# Substitutions in a minibinder against a GNAT family acetyltransferase

The target is an acetyltransferase (GNAT) family protein from Bacillota.

Target sequence: MQILLGTVTENDYAIIAHLKNKKDSEGLFEGEYYEDSLRRLRRIPNYNPDFEMIARTDEDEIVGHILLMEEMIINGEDLQRPLMIKSLSVKEDYREYGIGKALVEAVESRAKEAGYNEIIVEGEPEYFRSLGFVPLSNYSVEVPDDEDIDQFSIFLLWDSLDACPQGKLVLENI

Starting binder sequence: GEVTADDLVEELARRGFPVRIALRRFQAGRHLFMTIEVEFEDERTGRTRKLYFAFSADETVEQVADAIARAIRRAQRQ

Here is the predicted structure of the unmutated complex.
Amino acid sequence: MQILLGTVTENDYAIIAHLKNKKDSEGLFEGEYYEDSLRRLRRIPNYNPDFEMIARTDEDEIVGHILLMEEMIINGEDLQRPLMIKSLSVKEDYREYGIGKALVEAVESRAKEAGYNEIIVEGEPEYFRSLGFVPLSNYSVEVPDDEDIDQFSIFLLWDSLDACPQGKLVLENI
Amino acid sequence: GEVTADDLVEELARRGFPVRIALRRFQAGRHLFMTIEVEFEDERTGRTRKLYFAFSADETVEQVADAIARAIRRAQRQ
């Protein structure tokens, strides 16, 4: 099996929406990312197409998708801007082939090149632990009152950081 | 044998595609896989570019090199 990962184009949006209409593993990144939700995220000013990627087979079938959005951690006057995985989907027939891991590794590489320090995700903490993420609760980061910190994981993009993640995580501007 | 990053670099260089390769292996369920990051210099622009792949671990050096070479050629035509 041969999978190429690449940046999304507008021609791909309808096919990506069909990936979202199939249930991933129950609870996996569910956030409620239907077609309308992805369309809204792409219109937010902090959307960056470099952080929306797809996986294609050698027959040009789109079988996987990932989207990251920049969020904020606010600590008094200090501001950190982590990336957050908003969507990670793999077609059911293509699960168990490591496509999700490949998508995460590709965006980690792009995030490092862009100068980001961390990636945060909500949901599936055991899955993301297997990808090298750690509990967000290891750091002095507060999540919104209606969220469960134990559902959040974080990946530090560098072996050492000038400043550790610290403060209040503010999710999504729209 | 097992495909290595060095095998791929040598094979692609022989085909006229100088690259750098990061290759990682992992098990997903019952299946073994490779993730491959390929870094190359775009001949038209002189810029360093990256491509990302996933391959089943049973792909040969020739099969992986074929896919990488095709993707580099396609990327440089864009």
């Amino acid at each position: 099996m041969q999978i190429l990962l690449g940046t999304v184009t507008e021609n791909d949006y309808a096919i990506i929406a069909h990936l979202k209409n199939k249930k991933d593993s129950e609870g996996l990144f569910e956030g409620e990312y239907y077609e309308d939700s992805l369309r809204r995220l792409r219109r937010i000013p902090n959307y960056n197409p470099d952080f929306e990627m797809i996986a294609r087979t050698d027959e040009d079938e789109i079988v996987g998708h990932i989207l990251l959005m920049e969020e904020m951690i606010i600590n008094g006057e200090d501001l950190q801007r982590p990336l957050m995985i908003k969507s990670l989907s793999v077609k059911e027939d293509y699960r168990e082939y490591g496509i999700g891991k490949a998508l995460v590794e590709a965006v980690e590489s792009r995030a490092k090149e862009a100068g980001y320090n961390e990636i945060i995700v909500e949901g599936e903490p055991e899955y993301f632990r297997s990808l090298g993420f750690v509990p967000l609760s290891n750091y002095s980061v507060e999540v919104p009152d209606d969220e469960d910190i134990d559902q959040f994981s974080i990946f530090l993009l560098w072996d050492s950081l000038d400043a550790c993640p610290q403060g209040k995580l503010v999710l999504e501007n729209i | 044998g097992e495909v290595t990053a060095d095998d791929l670099v040598e094979e692609l260089a022989r085909r006229g595609f100088p690259v750098r390769i990061a290759l990682r292996r992992f098990q997903a369920g019952r299946h073994l896989f490779m993730t491959i990051e390929v870094e190359f210099e775009d001949e038209r622009t002189g810029r360093t570019r990256k491509l990302y792949f996933a391959f089943s671990a049973d792909e040969t050096v020739e099969q992986v090199a074929d896919a990488i070479a095709r993707a580099i050629r396609r990327a440089q035509r864009q």

Every structure and effect described here comes from computational prediction, not from measurement.

## The paired strands

The first variant combined Y52→F and A54→P in the binder's third strand. Y52 and A54 made backbone hydrogen bonds with target L5 and I3, respectively, and Y52 also hydrogen-bonded to target S109. The variant was expected to be a far weaker binder than the starting design, which remained the incumbent. No reliable binding arrangement emerged. Proline lacks an amide hydrogen and probably disrupted the strand pairing, although the substitutions were not tested separately.

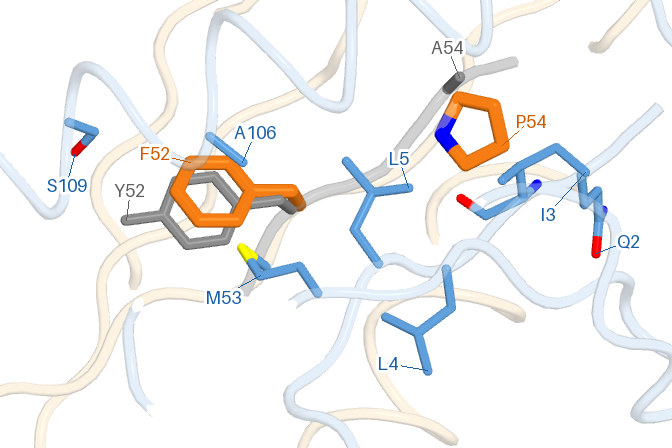
Y52→F and A54→P are overlaid on the earlier pose near target I3, L5 and S109, with old side chains gray, new ones orange and target residues blue. Here and below, any dashes link polar atoms that lie close in one sampled model; the text goes by what most predictions agree on, which may be fewer bonds.

## The target's loop and helix

A28→E altered a first-strand residue that only grazed the target loop at E96, Y97 and G98. It was computed to be highly favorable and was carried forward. The glutamate lay against E96 and hydrogen-bonded to the backbone of G98, so its reach and polar tip probably anchored a loop that alanine had scarcely engaged.

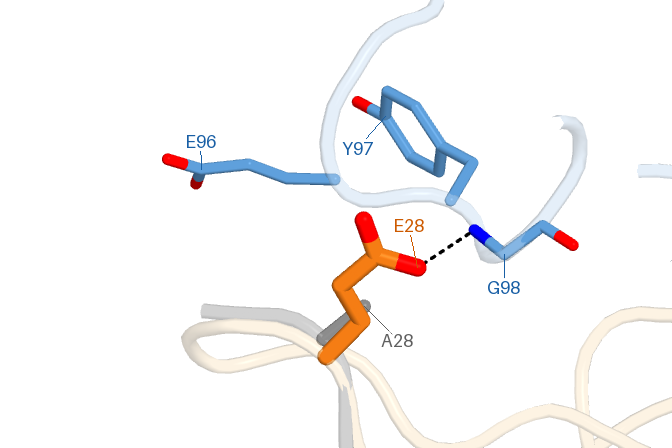
A28→E is shown beside target E96, Y97 and G98.

Next came E37→Q with Y52→W. Binder E37, in the second strand, hydrogen-bonded to target S109 near the like-charged E113, while Y52 lay against L5, M53, A106, S109 and R110. This variant was expected to bind more weakly than the incumbent and was dropped. Q37 kept its hydrogen bond, whereas W52 kept the packing but lost the bond to S109. The bulkier ring may have fitted poorly, but either substitution could have been responsible.

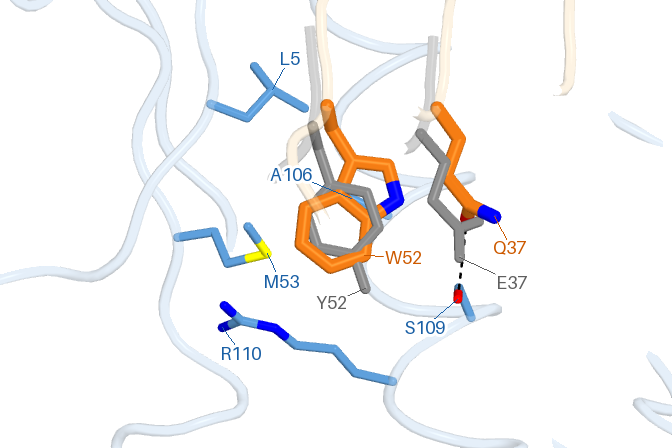
Y52→W and E37→Q are shown with target L5, M53, A106, S109 and R110.

## The binder's first helix

D7→Q replaced a residue with no persistent target contact. Predicted binding was essentially unchanged, and D7 stayed. The glutamine also remained clear of the target, which probably explained the indifference.

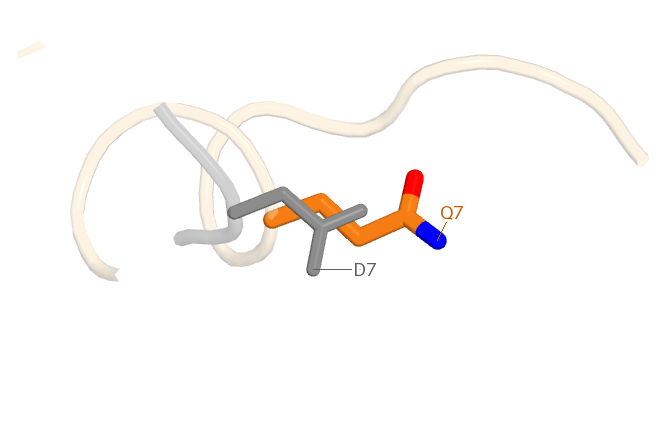
D7→Q is shown with no target residue near enough to draw.

## Across the binder's sheet

E28→D was paired with K50→R. Binder E28 held the target loop, and K50, in the third strand, packed against target E113 and formed a salt bridge with it. The pair was computed to be unfavorable and was discarded. D28 still bonded to the G98 backbone, and R50 kept the salt bridge but not the packing. Preserving both charges was evidently insufficient, though these small contact changes did not identify a cause.

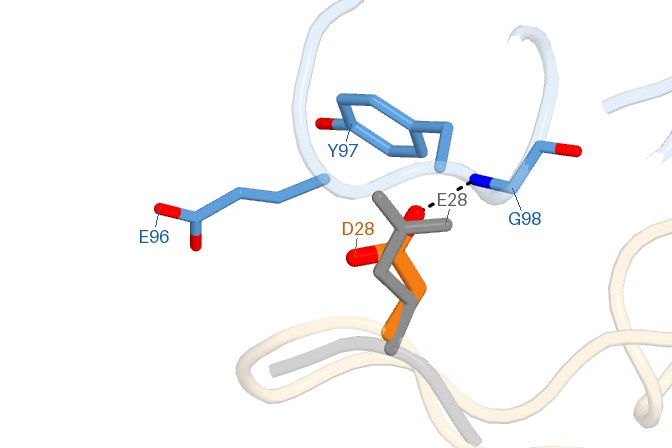
E28→D is shown beside target E96, Y97 and G98.

Another variant carried F26→L and T35→K. Binder F26, in the first strand, rested on target G98 and K101, while T35, in the second, touched A102 and hydrogen-bonded to E105. A much weaker binder was expected, and the incumbent stood. The complex could not be modelled with confidence. Burying a lysine against the helix may have been costly, as may losing the aromatic ring.

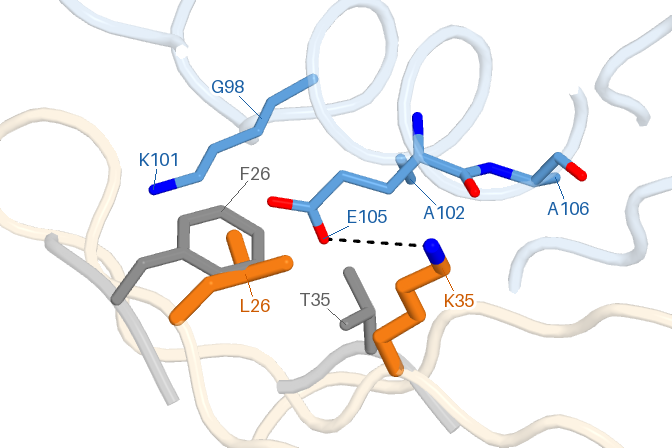
T35→K and F26→L are shown with target G98, K101, A102, E105 and A106.

H31→L and F55→M changed a second-strand residue lying against target Y97 and a third-strand residue lying against Q2. Together they were computed to be unfavorable, and neither was kept. M55 still reached Q2, but L31 left Y97 and merely brushed E96, and binder A54 lost its packing on I3. Looser packing was a plausible cause, without implicating one substitution alone.

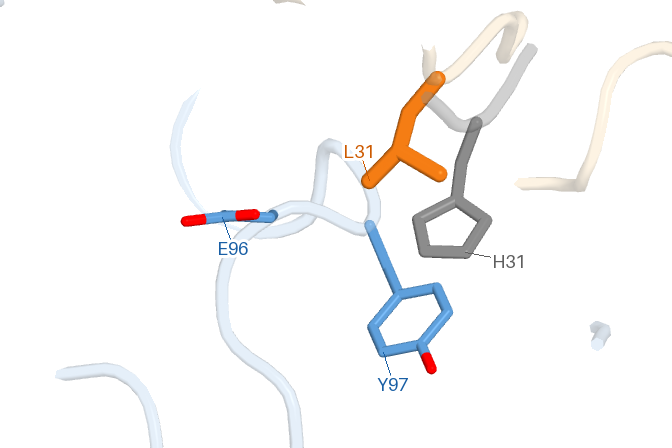
H31→L is shown near target E96 and Y97.

T35→F, made alone, replaced the threonine that touched target A102 and bonded to E105. The variant was expected to be a stronger binder and became the incumbent. The ring spread across L5, A102, E105 and A106. Covering this largely nonpolar patch apparently outweighed losing the threonine's hydrogen bond and that between binder Y52 and target S109.

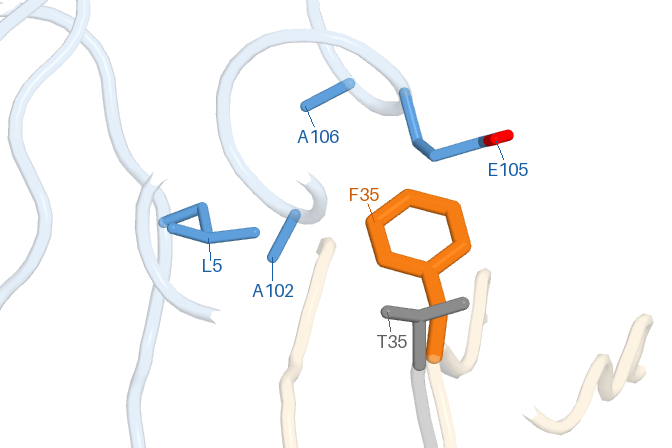
T35→F is shown against target L5, A102, E105 and A106.

## Polar and charged contacts

E28→N changed the glutamate, which in this incumbent packed against target E96 and G98. The substitution was computed to be about neutral, so E28 remained. Asparagine touched G98 and hydrogen-bonded to the E96 backbone, suggesting that this site needed neither a negative charge nor glutamate's full length.

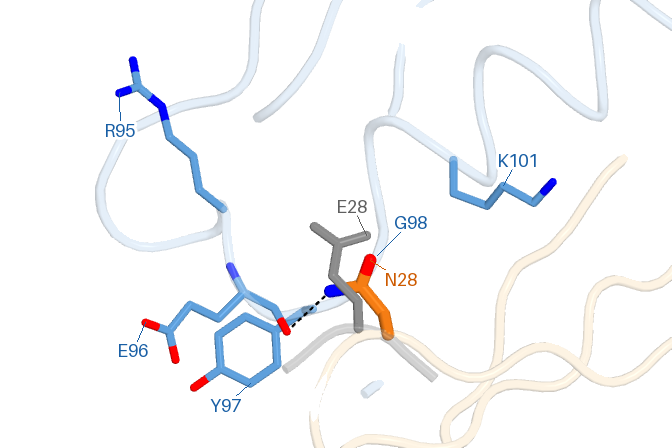
E28→N is shown with the target segment from R95 to G98 and with K101.

In the binder's second helix, R74→Y replaced an arginine that formed a salt bridge with target D60. Expected binding hardly moved, and R74 was retained. Tyrosine made no lasting contact, so the bridge probably contributed little, as is common for exposed ion pairs.

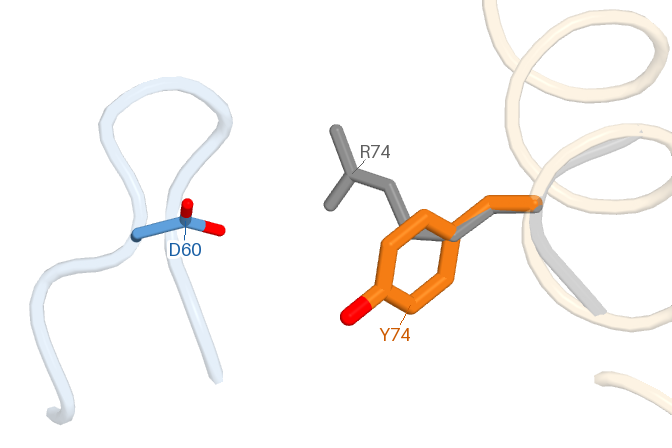
R74→Y is shown near target D60.

F26→D put an acid in place of the ring that now lay against target K101 and E105. The result was expected to be a weaker binder and was set aside. Aspartate gained a salt bridge with K101 but sat near the like-charged E105, and binder F35 lost contact with L5 and A106. The ion pair apparently could not repay the repulsion and lost packing.

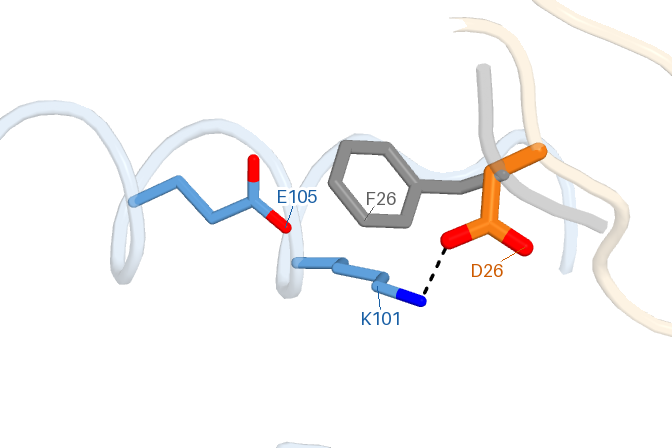
F26→D is shown beside target K101 and E105.

## The nonpolar surface between strand and helix

R24→K and A54→L were introduced together. Binder R24, in the first strand, formed a salt bridge with target E105, while A54 contributed only backbone pairing with I3. The combination was computed to be favorable, and both were carried forward. K24 preserved the bridge. L54 kept the pairing and nestled among M1, I3, G98, I99 and A102, and binder Y52 regained its bond to S109. Filling this hydrophobic hollow was the likeliest explanation, though no variant isolated it.

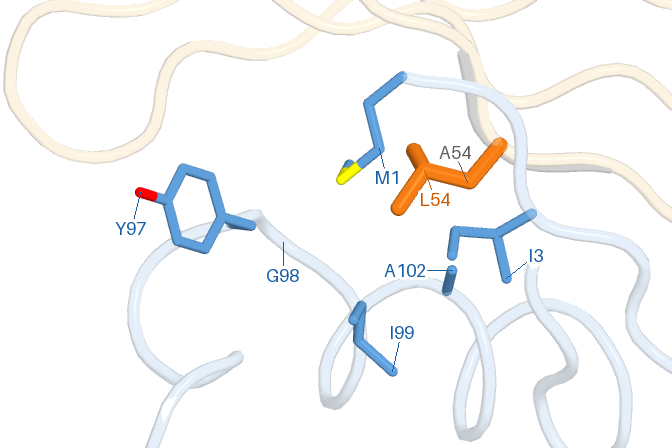
A54→L is shown among target M1, I3, Y97, G98, I99 and A102.

F33→V shortened a second-strand side chain that rested on target M1 and Y97. The variant was expected to bind about as well as the incumbent, which stayed. Valine scarcely reached either residue, but binder E28 shifted onto Y97 and F26 onto A102 and E105, perhaps compensating.

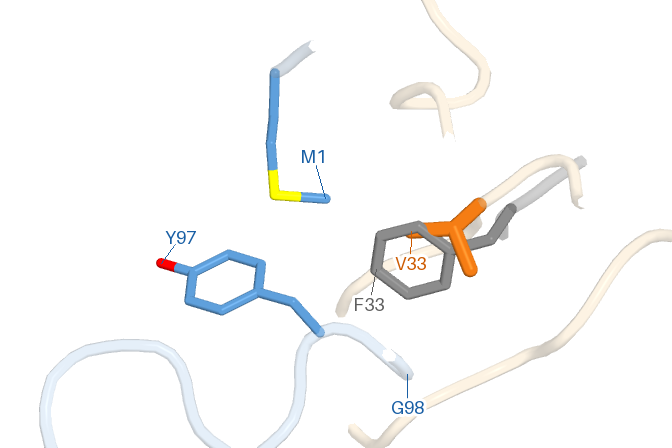
F33→V is shown near target M1, Y97 and G98.

Y52→M replaced the tyrosine that paired with target L5, bonded to S109 and packed against the surrounding residues. Its computed effect was negligible, and Y52 remained. Methionine kept the backbone pairing and the contacts with L5, M53, A106 and R110 while losing S109. Nonpolar coverage thus seemed to matter more than the hydroxyl.

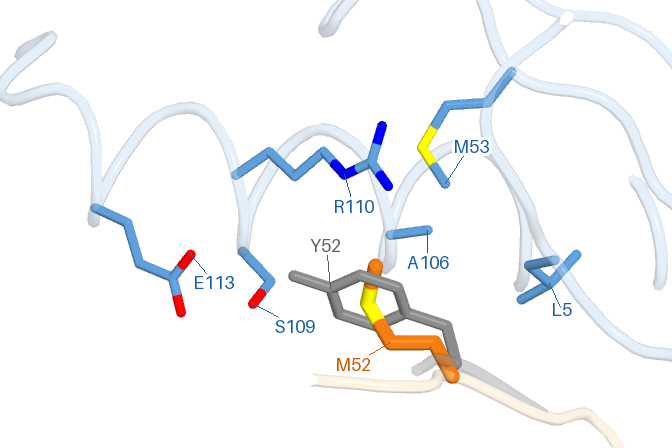
Y52→M is shown with target L5, M53, A106, S109, R110 and E113.

F33→A and F35→T removed the rings covering target M1 and Y97 and the patch around A102. The variant was expected to be neither stronger nor weaker, and the incumbent was kept. A33 only skimmed Y97, which binder E28 and H31 now contacted, and T35 again touched A102 and bonded to E105. The contacts did not explain why the earlier benefit of F35 could be given up, although L54 may have made it partly redundant.

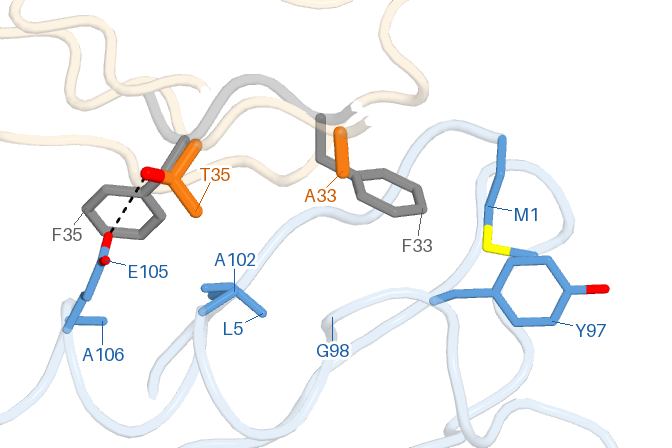
F35→T and F33→A are shown with target M1, L5, Y97, G98, A102, E105 and A106.

## What the target wants from a binder

The best design carried R24→K, A28→E, T35→F and A54→L. It had a confidently modelled interface and was expected to be a far stronger binder than the starting design.

Final binder sequence: GEVTADDLVEELARRGFPVRIALKRFQEGRHLFMFIEVEFEDERTGRTRKLYFLFSADETVEQVADAIARAIRRAQRQ

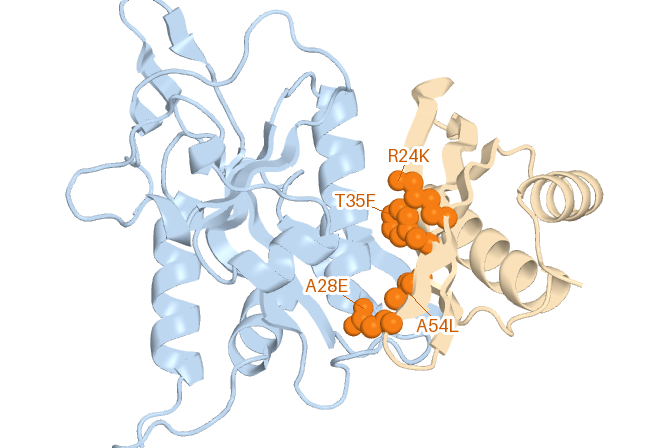
The final complex is shown with the target pale blue, the binder pale orange and the substituted side chains as orange spheres.

The predictions favored a binder strand whose positions 52, 54 and 56 paired with the backbone of target L5, I3 and M1, with nonpolar side chains covering the adjoining helix. Tyrosine or methionine suited binder position 52, and leucine at 54, tested alongside K24, filled the hollow by I3 and I99. Phenylalanine was preferred to aspartate at 26. It also helped at 35, although threonine sufficed in a variant carrying L54 and A33. At 28, the predictions favored a polar side chain able to bond to the target loop's backbone, either glutamate or asparagine. Lysines at 24 and 50 complemented target E105 and E113, while positions 7, 33 and 74 tolerated the substitutions tried.

The predictions argued against an acid at 26 and, less certainly because they came in pairs, against proline in the pairing strand, lysine at 35 and tryptophan at 52.